# A nanobody against bacterial serine acetyltransferase

The starting design was a 126-residue nanobody, set with all three CDRs against bacterial serine acetyltransferase, an enzyme of cysteine biosynthesis. Every structure and binding outcome here was computed, and none was measured.

Target sequence: MYILRFFYRESSYLFLDSSCSIGKGLFIQQGFSTIVMADLGDNCWINQQVTIGYKDKSGRPKIGNNVRITAGAKVLGNITIGDNVTVGANSVVVKDVPPNCVVVGIPARIIKRDGVTVDEKL

Starting nanobody: QVQLQESGGGLVQAGGSLTLSCAVSGLTDDILLIGWFRQAPGKEREFVAAIIWIVGSTYYTDSVKGRFTISRDNAKNTVFLQMNSLKPEDTAVYYCAAVDLDRDFRLRNADDYEYWGQGTQVTVSS

Numbering runs sequentially along each chain and follows no antibody scheme. In CDR1, L27 lay against target R5 and I31 against target K55, while D29 paired with target K57. CDR2 was largely hydrophobic at the interface: I52 met target V92, V55 sat among target Y8, K74 and L76, and Y59 covered target I106. Its I54 rested on target F6 and made a main-chain hydrogen bond with target Y8, and framework N74 touched target F7.

CDR3 mixed hydrophobic and charged contacts. L101 met target V92 and V94, and F105 met target I106 and P107. D102 formed a salt bridge with target K55, while D104 and R106 both faced target R109.

Each variant was built on and compared with the template, the best design up to that point, beginning with this one.

## Contacts across the three CDRs

W53V/R106D changed a CDR2 tryptophan that only grazed target R5 and a CDR3 arginine that leaned on target R109 despite their like charges. Predicted affinity fell, and the variant could not be placed reliably on the target. An aspartate looks a natural partner for R109, but any benefit may have been outweighed by lost arginine packing or by the loss of a tryptophan that shaped CDR2.

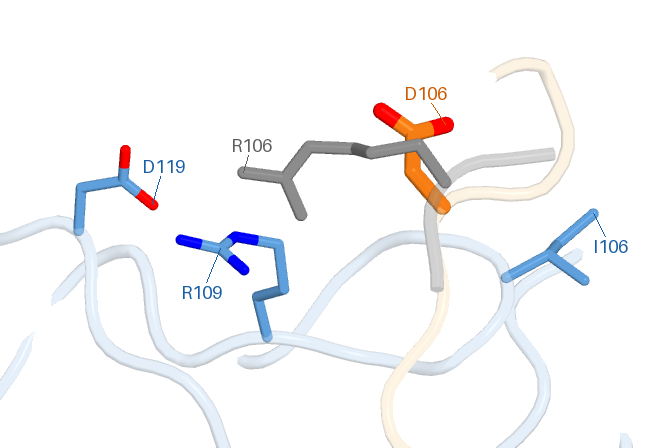
R106D beside target I106, R109 and D119, with the old side chain gray, the new one orange and target residues blue. These views use one predicted model apiece and draw its polar contacts as dashes; the text counts only contacts that most of the models share.

I52W enlarged the CDR2 residue resting on target V92. Predicted binding was much weaker, and no dependable binding mode emerged. Both side chains are hydrophobic, so shape was the likelier problem: an indole probably did not fit the space an isoleucine had filled.

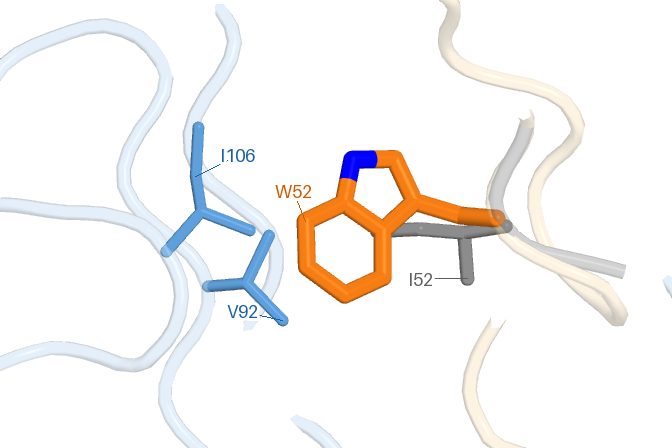
I52W near target V92 and I106, with the variant laid onto the earlier design's pose.

D29S/D104M replaced the aspartates that paired with target K57 from CDR1 and target R109 from CDR3. The modelled interaction got far weaker, leaving the nanobody's position uncertain. Neither serine nor methionine can form a salt bridge, which plausibly mattered on so basic a surface, though the cost could not be divided between them.

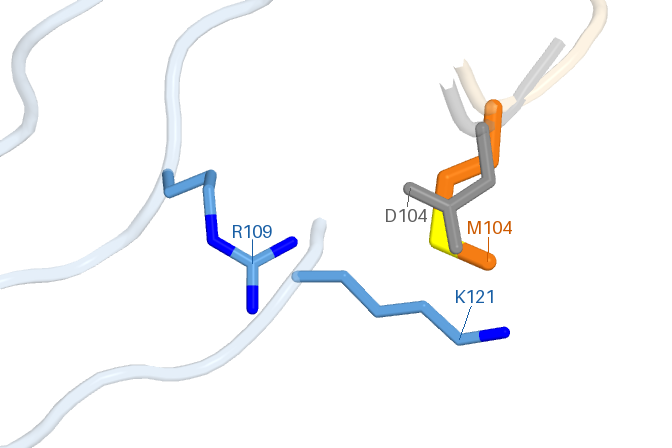
D104M near target R109 and K121, with the variant overlaid on the earlier design's pose.

I31F put an aromatic ring in CDR1 where isoleucine had lain against target K55. This was expected to reduce affinity, and it gave no trustworthy arrangement of the complex. The ring may have crowded the lysine, which also served as the partner of nanobody D102.

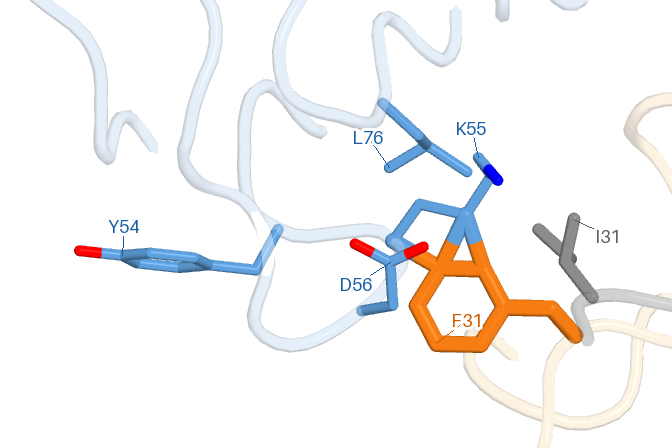
I31F with target Y54, K55, D56 and L76.

S57T added a methyl group to a CDR2 serine at the edge of contact with target K74. Predicted binding was reduced, and the docking became uncertain. So light a contact does not explain the loss, although a β-branched residue might have suited the loop's backbone less well.

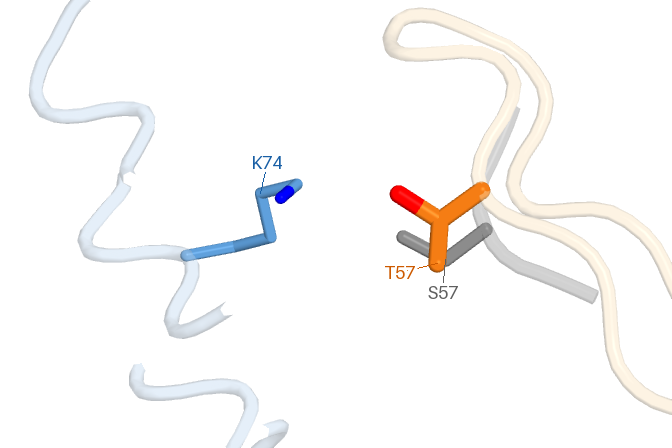
S57T next to target K74.

## CDR1 and the CDR3 aspartates

D30W exchanged a CDR1 aspartate that had no persistent contact with the target for a large aromatic residue. Predicted affinity rose, and this variant became the template. The tryptophan made no consistent contact either, but over in CDR3, D104 gained a salt bridge with target K121. The effect may have been indirect, through the shape of CDR1 or the seating of the nanobody, since local contacts did not account for it.

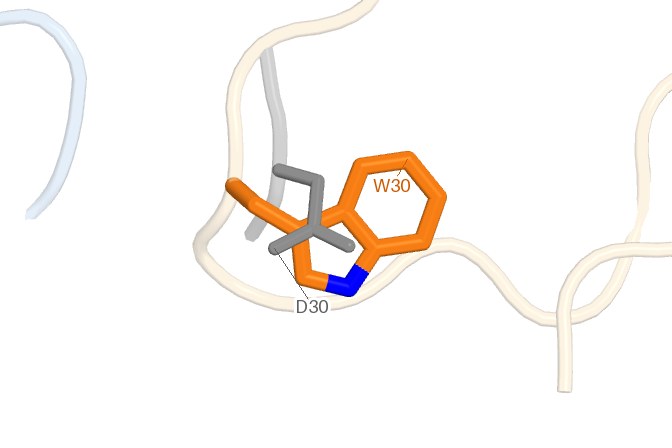
D30W, with no target residue close enough to be drawn.

D102S shortened and neutralized the CDR3 residue that paired with target K55 and made a backbone hydrogen bond to target K95. Predicted affinity dropped sharply. The hydrogen bond survived, but the salt bridge was gone and the nanobody shifted, with I54 leaving target L76 and D104 picking up target R109. The link to K55 had probably helped hold the whole binder in register.

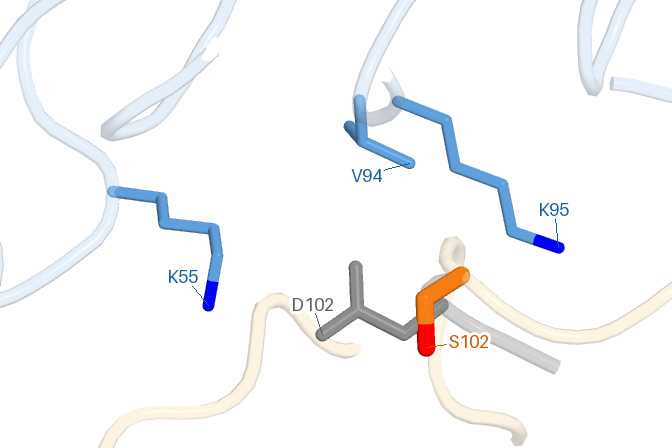
D102S with target K55, V94 and K95.

D102Y put a bulky ring in place of the same aspartate, again the partner of target K55 and K95. Here too, predicted binding was much weaker. Tyrosine kept the backbone hydrogen bond and lay along K95, while D104 paired with target R109 and nanobody R106 came close to that like charge. The added packing apparently could not replace the salt bridge to K55.

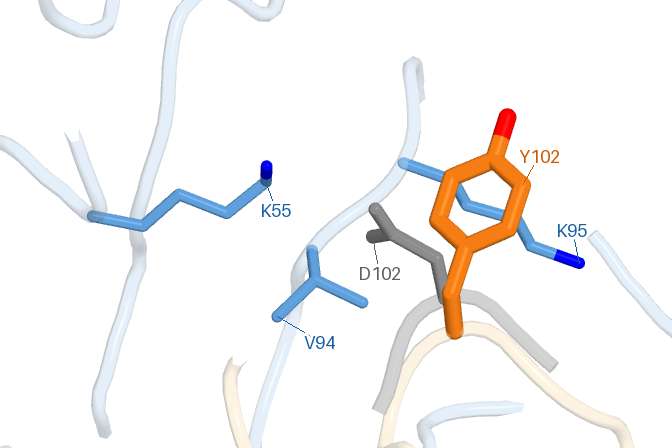
D102Y with target K55, V94 and K95.

D29R/D102F combined a charge reversal at D29, which in this template only brushed target D56, with another substitution of the aspartate bound to target K55. The pair was expected to reduce affinity greatly, and no settled complex was found. Losing D102 could have been enough, judging from the single mutations, so little can be said about the arginine.

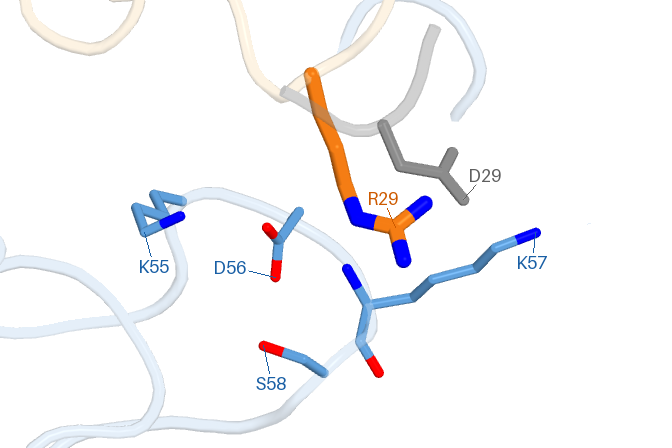
D29R near target K55, D56, K57 and S58, with the variant laid onto the earlier design's pose.

## CDR2 and its partners in the other loops

V55A/D104N trimmed the CDR2 valine nestled among target Y8, K74 and L76, and turned the CDR3 aspartate paired with target K121 into its amide. The modelled interaction weakened greatly, and the binder's placement was unreliable. Alanine would fill less of the hydrophobic site and asparagine would lack the charge, so either or both could have been responsible.

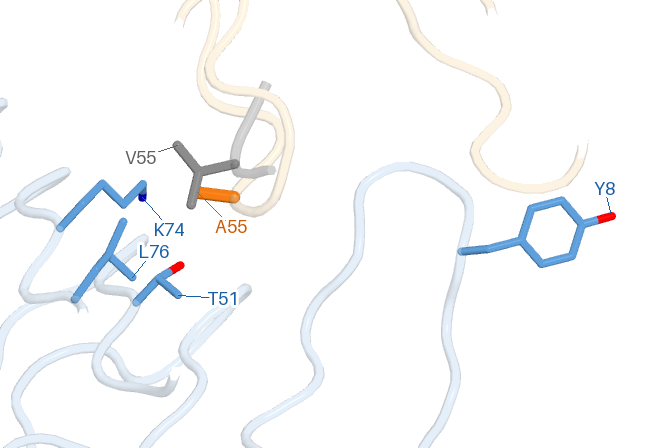
V55A among target Y8, T51, K74 and L76.

D29Y/Y59V changed the CDR1 aspartate that skimmed target D56 and the CDR2 tyrosine that covered target I106. Predicted binding improved, and both mutations were carried into the template alongside D30W. The new side chains did little directly, with Y29 just reaching target R5 and V59 only grazing I106. However, W30 now lay against target I3 and L4, while D102 came near the like charge of target D56. A reseating that gave the tryptophan a hydrophobic surface probably explains the gain, though neither mutation can be credited alone.

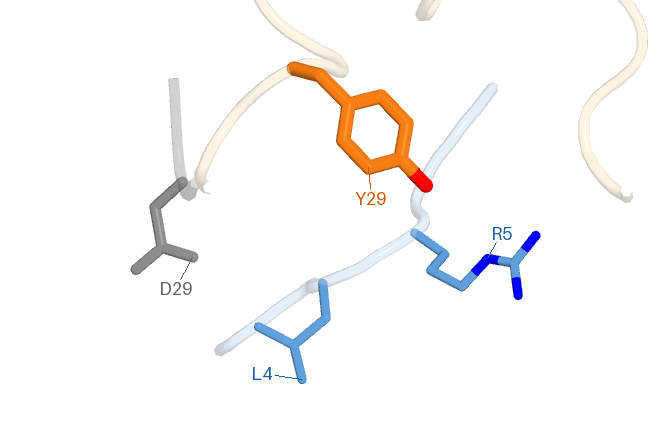
D29Y near target L4 and R5, with the old binder laid onto the new pose.

D102Q offered a neutral amide in place of the aspartate, which now sat near target D56 while still bonding to target K55 and K95. Predicted affinity fell. Glutamine retained the backbone hydrogen bond to K95 and removed the like-charge pairing, but the salt bridge was lost and W30 slipped off target L4. Attraction to K55 seemed to be worth more than relief from D56.

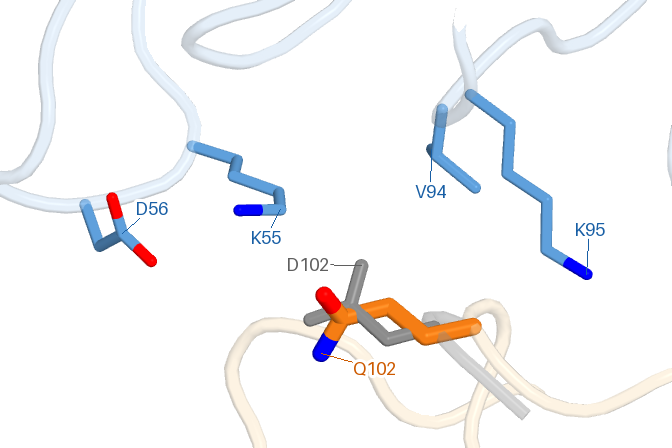
D102Q with target K55, D56, V94 and K95.

Y29I/V55N altered the CDR1 tyrosine at the fringe of target R5 and the CDR2 valine against target Y8, K74 and L76. Predicted binding was far weaker, with no well-defined docking. Asparagine is the likelier cause, since it brought a polar group into a mostly nonpolar contact, but a contribution from the isoleucine cannot be excluded.

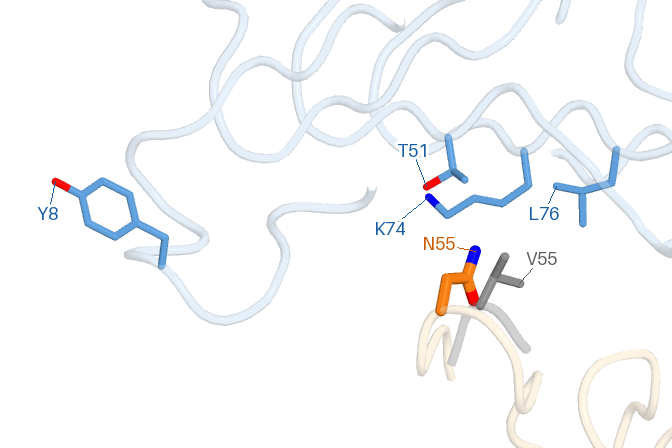
V55N among target Y8, T51, K74 and L76.

D102I put a branched hydrocarbon in the CDR3 site bordered by target K55, D56 and K95. The modelled interaction got much weaker, and the complex could not be positioned with confidence. Like every other replacement here, isoleucine had no charge to offer K55, and it also lacked the polar groups that may have softened the loss with glutamine.

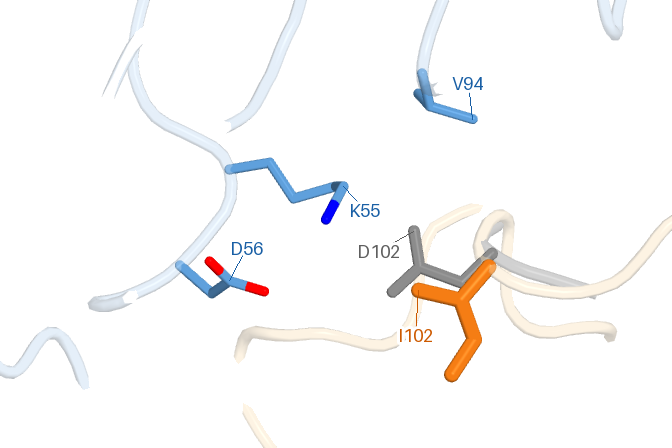
D102I near target K55, D56 and V94, with the variant overlaid on the earlier design's pose.

V55E, on its own, introduced an acid where valine met target Y8, K74 and L76. Predicted affinity fell steeply, and no reliable binding mode remained. Although K74 might seem to invite a salt bridge, the valine had probably been using the lysine's aliphatic stem, along with the tyrosine and leucine, as a hydrophobic surface. A carboxylate would be costly to bury there.

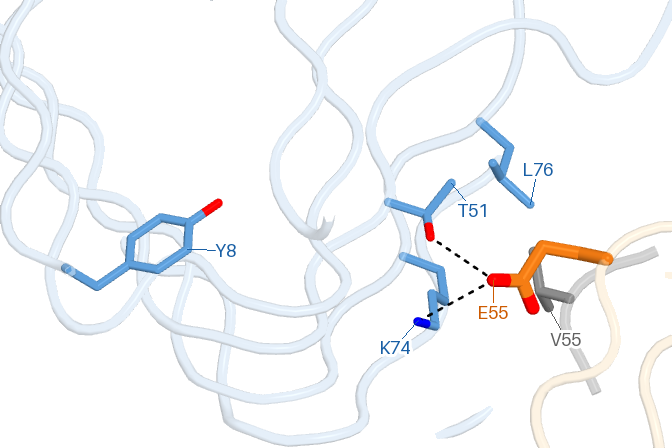
V55E among target Y8, T51, K74 and L76.

## The basic patch and the target's N-terminal segment

S57G/D104T removed the CDR2 serine side chain that lightly touched target K74 and V92, and replaced the CDR3 aspartate that by now bridged target K95 and K121. Predicted binding was greatly reduced, and the nanobody's orientation was left unresolved. Threonine could not balance the lysines' charge, and glycine may also have loosened CDR2.

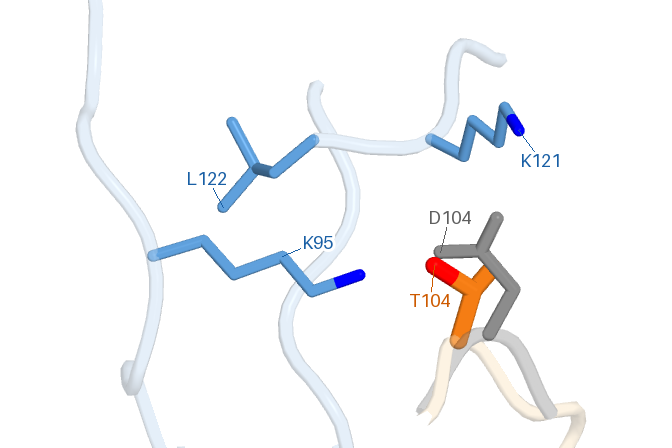
D104T near target K95, K121 and L122, with the variant laid onto the earlier design's pose.

W30E put an acid in CDR1 in place of the tryptophan that lay on target I3 and L4 and hydrogen-bonded to the backbone of target K55. The change was expected to reduce affinity. Glutamate found no lasting contact, and D102 was no longer close to target D56. The loss suggested that the indole had become a working part of the interface, supplying both a nonpolar face and a hydrogen-bond donor.

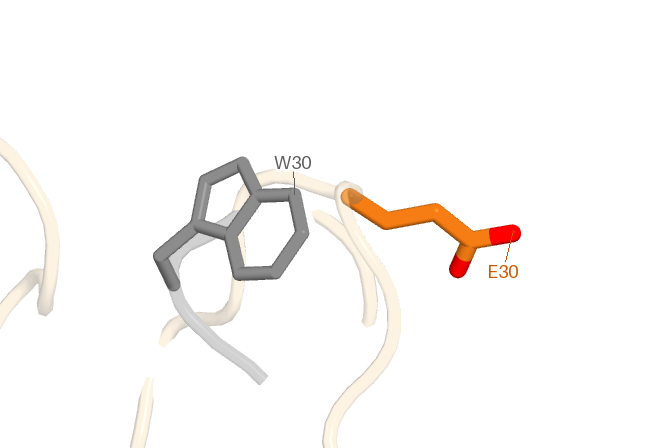
W30E, with the old binder laid onto the new pose and no target residue near enough to be drawn.

D104S changed only the CDR3 aspartate paired with target K95 and K121. The modelled interaction became far weaker, and the binder had no clear position on the target. This isolated what the double mutations at this site had suggested: the carboxylate probably anchored CDR3 to the basic patch, and a small polar group could not stand in for it.

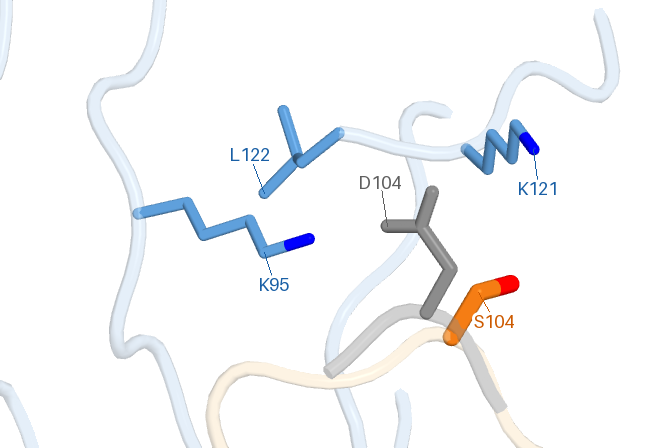
D104S with target K95, K121 and L122.

## The resulting complex

The best design carried D29Y/D30W/Y59V. Its predicted binding was much stronger than that of the starting nanobody, although the modelled interface was only moderately certain.

Final nanobody: QVQLQESGGGLVQAGGSLTLSCAVSGLTYWILLIGWFRQAPGKEREFVAAIIWIVGSTVYTDSVKGRFTISRDNAKNTVFLQMNSLKPEDTAVYYCAAVDLDRDFRLRNADDYEYWGQGTQVTVSS

Of the new side chains, only W30 made substantial contact. The framework also took part, with N74 and N77 both hydrogen-bonding to target R5, while R106 in CDR3 remained near the like charge of target R109.

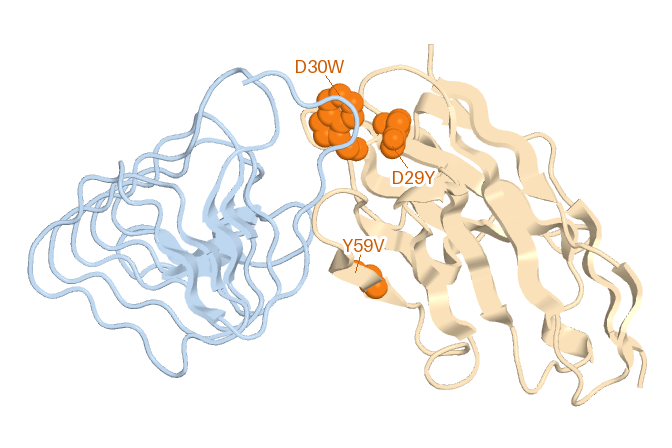
The whole final complex, with the target pale blue, the nanobody pale orange and the side chains that differ from the start as orange spheres.

## What this target wants from a binder

The predictions favor aspartates at binder positions 102 and 104, the first facing target K55 and the second target K95 and K121. Every variant that neutralized either had weaker predicted binding, even where the acid had been close to target D56.

They also favor compact, branched hydrophobic residues: V55 against target Y8, K74 and L76, I52 on target V92, and I31 on target K55. Aromatic replacements at binder positions 31 and 52 are best avoided, as is an acid at 55 despite the neighboring lysine. Serine was preferred to threonine at binder position 57. I54, L101 and F105 supplied further packing, on target F6, V94 and P107 respectively, but were never varied.

The place for bulk was binder position 30, where tryptophan was favored over either acid and, with Y29 and V59 present, reached target I3 and L4. Overall, the predictions favor a binder that keeps its CDR3 acids on the lysines, fits the hydrophobic sites without crowding them, and lays an aromatic face on the target's N-terminal segment.